Engineer: How does a small protein grip a surface where greasy patches lie among acidic and basic side chains? That is the problem this site on a Streptomyces restriction endonuclease poses for a 64-residue minibinder.

The target, possibly one domain of the enzyme, is: MRDATGQEAEAEWLRFEKQIAEEARRMYPGARVEHNTHVMGRISRKPRQIDVLVTANVGPHEIMIVIECKWRRRWVDVGVIDGLIGKLEDVGADRGVLFANLIPTEAARLRMENATQPRLDGYVFRLEPRLSRAEAEEIMPEHGLYHFDDDPIPSATEAKLKEAFERLRFDATW

The starting binder is: GYYTFELSPERREALASRLSGSPDREILRVALMRRGDERALLVETRERDRDGKPVEAVHLLRID

Backbone model:
């Protein structure tokens, strides 16, 4: 998916998907994890694109978890959830997982929480963009990257950073 | 190193649009941080968590 800036938005959403695929490999050891694959829709009779597909066996039974990644500029709304649920049903997923960069609307959250066929888990995956030097200088052109001093990070700020990392398994590490 | 600075409203909105989490957030503070050879912007916000509850959050944007 691309936005008005094309290249940068494509890089961010692709980076987002790749990081989630990497995390899925850690989360589901021993499972087969495929990024950007297709599964035949058993109802639609059309191939359905899947962002991250996790398959594994529990005894003779293959379990399919479909992971969808939503990198957006706006809230995750109920329409996004409805569309995902429809896809999950079409491919016969045992469970759905949604990772998004932005929080859902209340309606989307409730729709997701009350989904049962299949169940759908939602997470905010915090992957902040990396800034080029030029982008950083645009944000702060008057001071430049050379106007640093040796002041330490305030203790209260450092505590907030530590709390943020401990709260979510998917937080980026600095 | 830790250096806070003020942003114009236009720059605040541009920065806010790039952060994860809640889109209706308020930027409280922006700082340039340095740890060793790495630089980053630390952005403190007032926003909502995934349950819609008000929180103060911290965002870290690494600078290449």
């Amino acid at each position: 998916m691309r936005d008005a800036t094309g290249q940068e938005a494509e890089a961010e959403w692709l980076r987002f998907e790749k990081q989630i695929a990497e995390e899925a490999r850690r989360m589901y050891p021993g499972a087969r994890v495929e990024h950007n694959t297709h599964v035949m829709g058993r109802i639609s009779r059309k191939p359905r694109q899947i962002d991250v597909l996790v398959t594994a066996n529990v005894g003779p039974h293959e379990i399919m978890i479909v992971i969808e990644c939503k990198w957006r500029r706006r809230w995750v709304d109920v329409g996004v959830i409805d569309g995902l649920i429809g896809k999950l049903e079409d491919v016969g997923a045992d469970r759905g997982v949604l990772f998004a960069n932005l929080i859902p609307t209340e309606a989307a959250r409730l729709r997701m929480e009350n989904a049962t066929q299949p169940r759908l888990d939602g997470y905010v995956f915090r992957l902040e963009p990396r800034l080029s030097r030029a982008e950083a200088e645009e944000i702060m052109p008057e001071h430049g990257l050379y106007h640093f001093d040796d002041d330490p990070i305030p203790s209260a700020t450092e505590a907030k950073l530590k709390e943020a990392f401990e709260r979510l398994r998917f937080d980026a590490t600095w | 190193g830790y250096y806070t600075f003020e942003l114009s409203p236009e720059r605040r909105e541009a920065l806010a649009s790039r952060l994860s989490g809640s889109p209706d957030r308020e930027i409280l503070r922006v700082a340039l941080m340095r740890r060793g050879d790495e630089r980053a912007l630390l952005v403190e916000t007032r926003e909502r968590d995934r349950d819609g509850k008000p929180v103060e959050a911290v965002h870290l944007l690494r600078i290449d």

Analyst: It has to cover the nonpolar groups while accommodating the charges. Every structure and binding effect here is a computed estimate, presumably reasonable but not measured.

Engineer: The first trial mutates the binder with p.Arg39Pro, p.Val58Thr and p.Arg62Val. What happens?

Analyst: It is predicted to bind better and becomes the working design. The old arginines sit near target Arg133 and Arg130, so removing them may ease repulsion. The pose shifts, and position 58, in the third strand, trades packing on target Lys160 and Leu161 for backbone hydrogen bonds with Val124 and Arg126. No single mutation can take the credit.

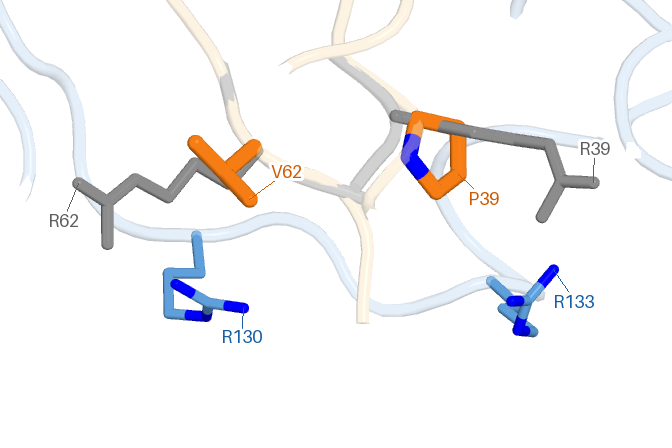
Mutations p.Arg62Val and p.Arg39Pro near target Arg130 and Arg133, with old side chains gray, new ones orange and target residues blue. Only one of the repeated predictions is pictured each time, with dashes for its possible hydrogen bonds; the discussion ignores those that don't recur across predictions.

Engineer: What about p.Leu15Ile with p.Arg34Lys?

Analyst: That pair scores far below the working design. Beforehand, helical Leu15 grazes target Ile139, and first-strand Arg34 rests against target Phe148. The variant cannot be placed reliably, so contacts don't explain the cost.

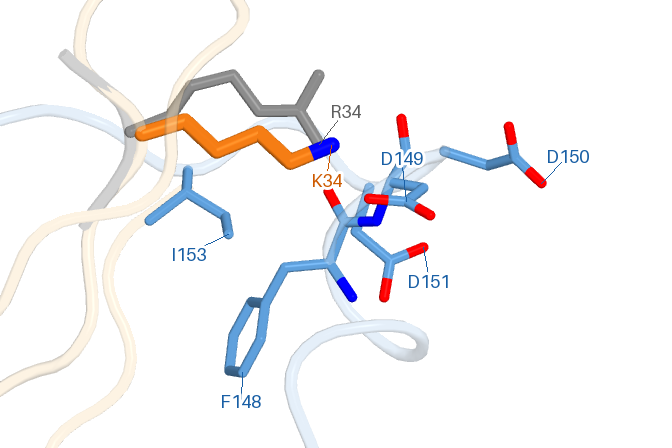
Mutation p.Arg34Lys, overlaid near target Phe148, Asp151 and Ile153.

Engineer: And p.Ala14Arg with p.Lys53Arg?

Analyst: Predicted affinity is higher, and both carry forward. In the helix, Arg14 hydrogen-bonds to the backbone of target Glu138, where alanine has no lasting contact. In the third strand, Arg53 keeps lysine's packing on target Glu106 and adds a salt bridge. Either could account for the gain.

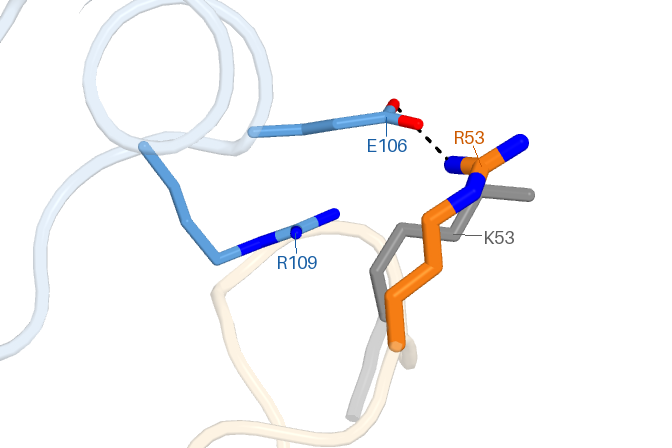
Mutation p.Lys53Arg beside target Glu106 and Arg109.

Engineer: How do p.Arg53Asn and p.Leu60Val fare?

Analyst: The variant is predicted to bind far more weakly. The bridge to target Glu106 disappears and the pose shifts. Third-strand Leu60 lies against target Phe125 and Leu127 and pairs with the neighboring backbone, whereas Val60 meets target Phe165 instead. Lost strand pairing may contribute.

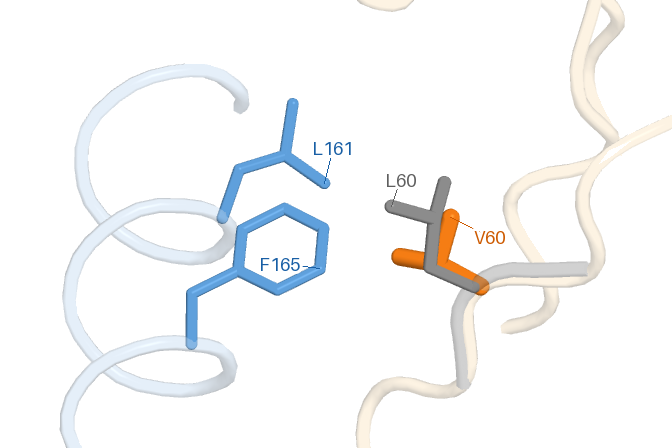
Mutation p.Leu60Val with target Leu161 and Phe165.

Engineer: What follows from p.Tyr3Arg, p.Leu15Pro and p.Met33Leu?

Analyst: The predicted effect is strongly negative. Binder positions 3 and 15 lose target His147 and Ile139, respectively. In a different pose, position 33 moves from target Ser155 and Ala156 to Met140, Tyr146 and His147. Proline may disturb the helix, though its effect isn't isolated.

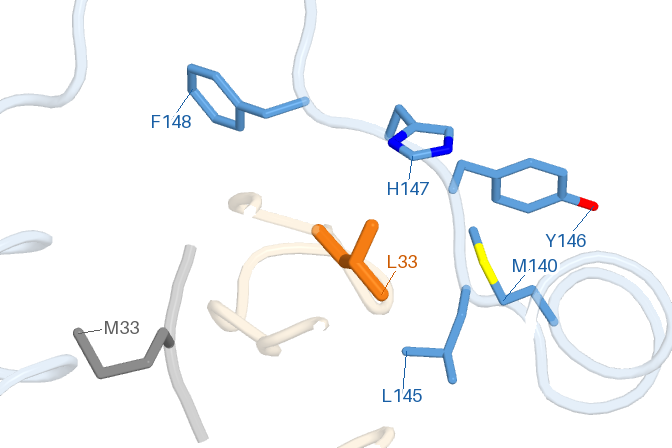
Mutation p.Met33Leu with target Met140, Tyr146 and His147.

Engineer: Next come p.Arg18Leu, p.Arg34Ile and p.Leu60Gln.

Analyst: Predicted affinity is far lower, and no dependable pose emerges. Leucine cannot reproduce helical Arg18's salt bridge to target Glu135, glutamine is more polar than Leu60, and isoleucine may fit target Phe148 and Ile153 differently from Arg34. These explanations remain inferences.

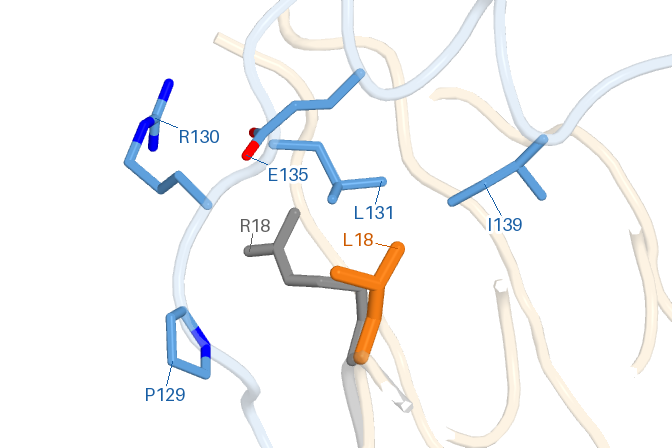
Mutation p.Arg18Leu, overlaid near target Arg130, Leu131 and Glu135.

Engineer: What of p.Leu32Met and p.Arg50Pro?

Analyst: They score about level with the working design, which stays. First-strand Met32 retains target Met140 and Phe148, exchanging Ile153 for Leu145. Loop position 50 touches target Trp75 either way, so the packing seems comparable.

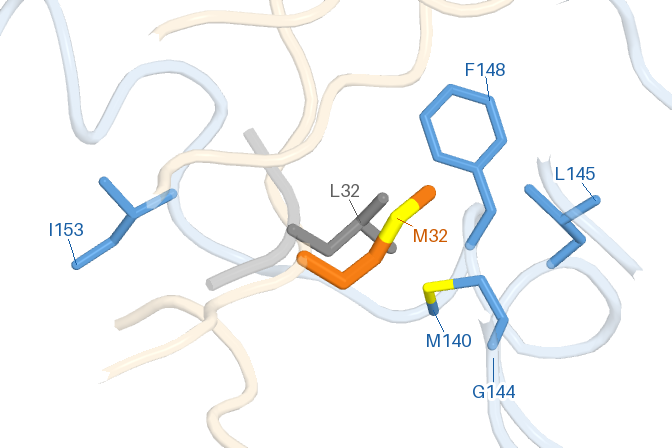
Mutation p.Leu32Met among target Met140, Leu145, Phe148 and Ile153.

Engineer: And p.Glu47Val alone?

Analyst: Predicted affinity is essentially unchanged, and the mutation isn't kept. This second-strand position loses its salt bridge to target Arg126, while binder Ser20 gains a hydrogen bond to that arginine. The bridge appears dispensable or compensated.

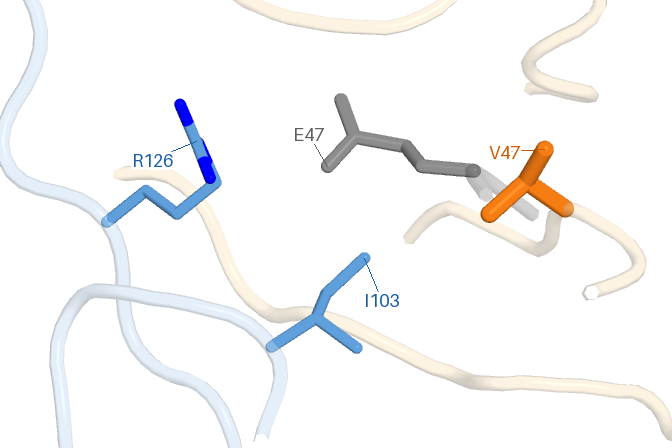
Mutation p.Glu47Val near target Ile103 and Arg126.

Engineer: What do p.Ser20Ala and p.Asp51Asn do?

Analyst: This variant is predicted to bind much worse. Both are loop mutations. Ala20 keeps a backbone hydrogen bond to target Glu128 but loses the one from serine's hydroxyl. Asn51 removes a negative charge near target Glu106, yet binder Arg53 stops packing there. Either loss might outweigh the eased repulsion.

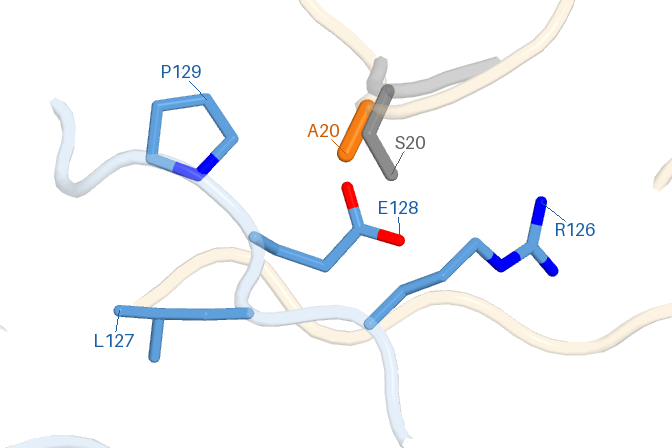
Mutation p.Ser20Ala beside target Arg126 and Glu128.

Engineer: Suppose the trial is p.Leu15Ile with p.Leu60Arg.

Analyst: It scores far below the working design, without a trustworthy pose. The original leucines cover nonpolar target residues: Ile139 for Leu15, and Phe125 and Leu127 for Leu60. Altered branching at one and a charge at the other plausibly spoil the fit.

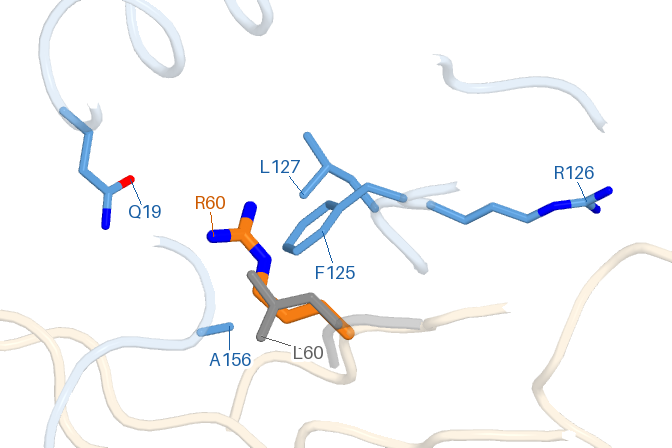
Mutation p.Leu60Arg, overlaid near target Phe125 and Leu127.

Engineer: How about p.Glu56Pro?

Analyst: It is predicted to bind more tightly and joins the working design. Either residue at this third-strand position only brushes target Val124, so local contacts don't explain it. Elsewhere, binder Asp49 gains a salt bridge to target Arg109. Proline might favor a useful backbone shape.

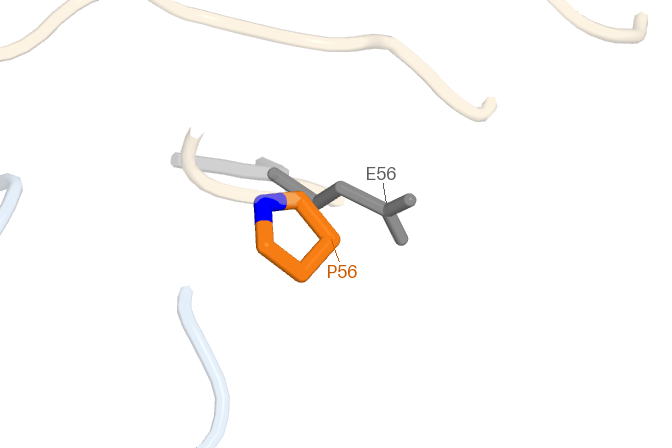
Mutation p.Glu56Pro, with no target residue close enough to draw.

Engineer: Then p.Met33Gln and p.Glu44Gln?

Analyst: The predicted effect is about neutral, so neither stays. Position 33 swaps packing on target Pro154 and Ala156 for a hydrogen bond to Arg169, perhaps an even trade. Second-strand position 44 goes from no stable contact to skimming target Leu168.

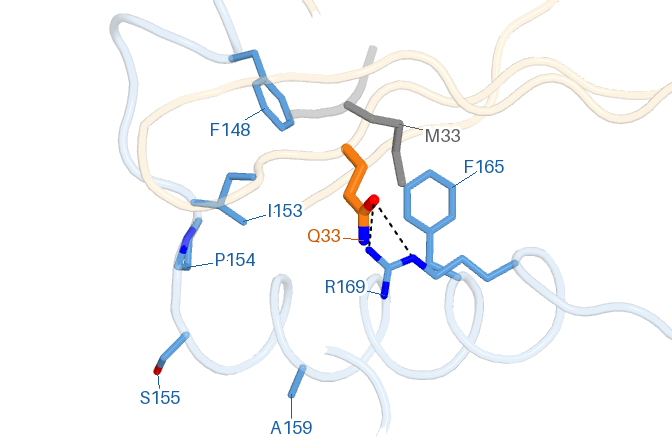
Mutation p.Met33Gln near target Pro154 and Arg169.

Engineer: What does p.Arg14Lys do?

Analyst: It scores about the same and isn't adopted. Lysine still lies against target Glu138 but drops the hydrogen bond to its backbone, suggesting that bond adds little.

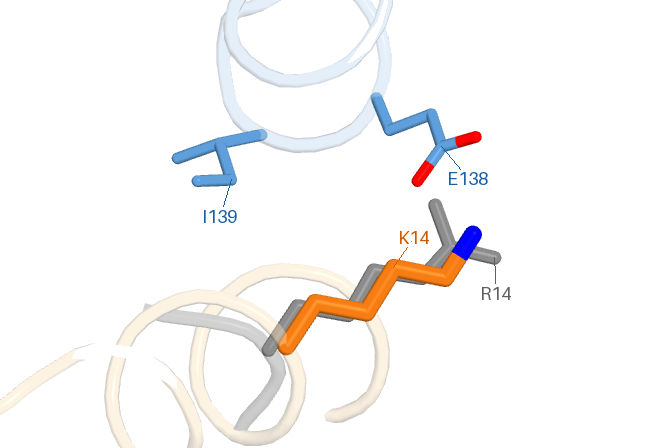
Mutation p.Arg14Lys beside target Glu138 and Ile139.

Engineer: And p.Arg11Glu, p.Leu32Gln and p.Leu60Tyr together?

Analyst: Predicted affinity is much lower. Helical Arg11 donates hydrogen bonds to the target backbone at Glu137, Glu138 and Met140. Glutamate makes other bonds but sits near the like-charged target Glu142. Gln32 brings a polar group against target Phe148 and loses Ile153. Tyr60 preserves leucine's strand pairing, which points tentatively to the other mutations.

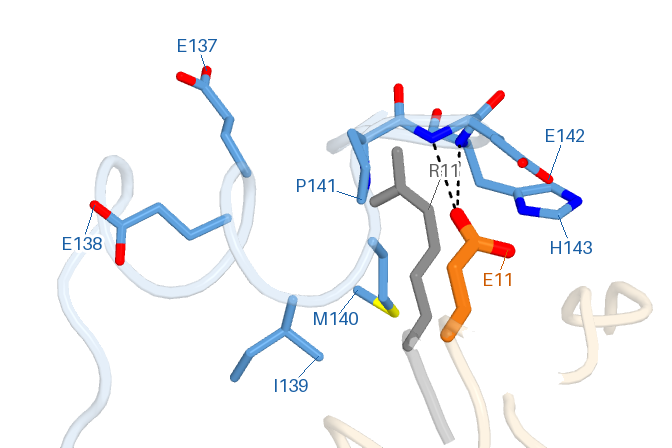
Mutation p.Arg11Glu along target Glu137 through His143.

Engineer: What comes of p.Tyr2Phe with p.Leu15Ser?

Analyst: The variant is predicted to bind far worse, and its placement is uncertain. Loop residue Tyr2, which rests on target Pro154, loses only a hydroxyl. Serine removes much of the nonpolar bulk that Leu15 offers target Ile139, a plausible but unseparated cause.

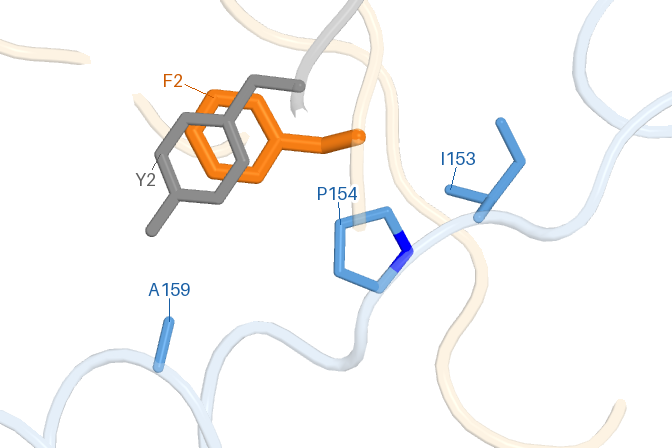
Mutation p.Tyr2Phe, overlaid near target Ile153, Pro154 and Ala159.

Engineer: How do p.Arg14Ala and p.Arg29Ser compare?

Analyst: They score above the working design, and both are kept. Ala14 touches target Glu138 without arginine's hydrogen bond, and first-strand position 29 has no persistent contact before or after. The benefit may be indirect, since binder Leu32, Arg34 and Leu41 gain packing on target Met140, Ile153 and Ile139, respectively.

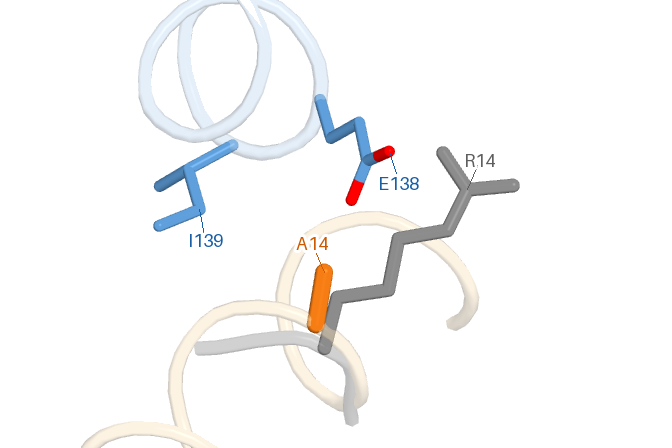
Mutation p.Arg14Ala beside target Glu138 and Ile139.

Engineer: What about p.Arg34Gln, p.Val55Ala and p.His59Asn?

Analyst: Their predicted effect is sharply negative. Gln34 retains most of arginine's contacts, and Ala55 still meets target Ile103. In the third strand, Asn59 hydrogen-bonds to target Arg126 but gives up histidine's packing and its bond to target Glu128. That may matter, as may binder Leu32 losing target Met140 and His147.

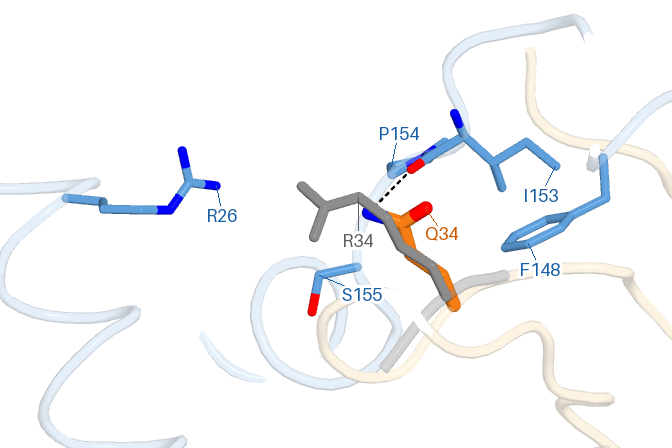
Mutation p.Arg34Gln near target Phe148, Ile153 and Pro154.

Engineer: And p.Met33Ile with p.Arg35Trp?

Analyst: Predicted affinity hardly moves, so the working design stands. Position 33 slides from target Pro154 and Ala156 to Ile153 and Ser155. First-strand Trp35 lies against target Phe16, Gln19 and Thr157, shedding both arginine's salt bridge to target Glu12 and its proximity to target Arg15 and Arg130. Those changes may cancel.

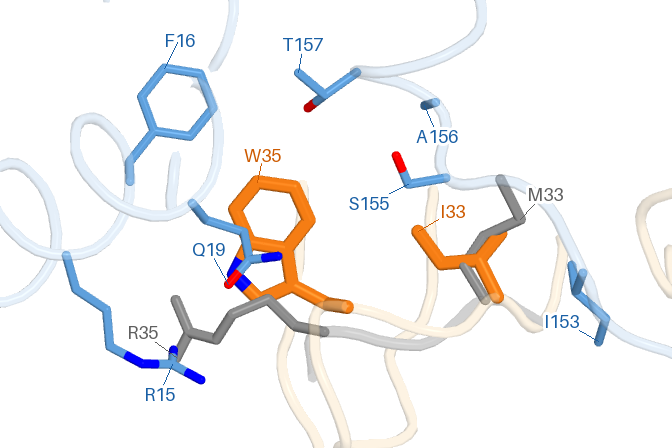
Mutations p.Arg35Trp and p.Met33Ile with target Phe16, Gln19, Ile153 and Ser155.

Engineer: Which design is best overall?

Analyst: The one carrying p.Arg29Ser, p.Arg39Pro, p.Lys53Arg, p.Glu56Pro, p.Val58Thr and p.Arg62Val, with position 14 back to alanine. It is predicted to bind far better than the start, with a confidently modelled interface.

Its sequence is: GYYTFELSPERREALASRLSGSPDREILSVALMRRGDEPALLVETRERDRDGRPVPATHLLVID

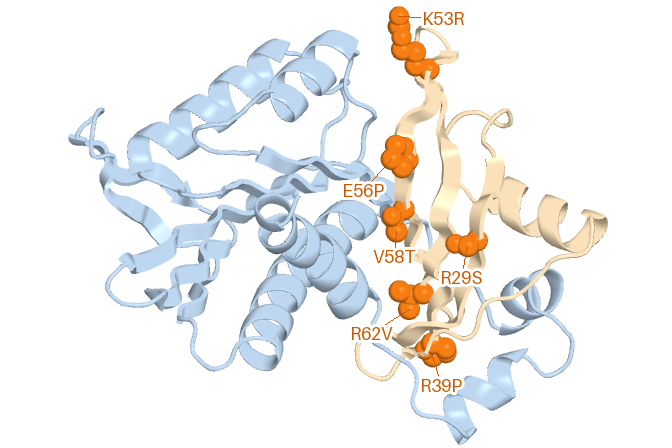
The final complex, with the target pale blue, the binder pale orange and side chains that differ from the start as orange spheres.

Engineer: So what does this target want from a binder?

Analyst: The predictions favor a strand that pairs with the target backbone through binder Thr58, Leu60 and Val62, with Leu60 covering target Phe125 and Leu127. They favor nonpolar side chains at binder positions 15, 32 and 41, against the target's Ile139, Met140 and Phe148 patch, with binder Arg34 alongside.

Around that core, they favor matched polar groups: binder Arg11 donating to the target backbone, Ser20 and His59 bonding to target Glu128, and binder Arg18 and Arg53 facing target Glu135 and Glu106. Most of these preferences are inferred from combined mutations, and only binder Pro56 has an isolated benefit. Binder positions 14 and 47 look tolerant. The predictions argue against replacing Leu15, Arg34 or Leu60, making position 11 acidic, or pointing arginines from positions 39 and 62 at the target's own.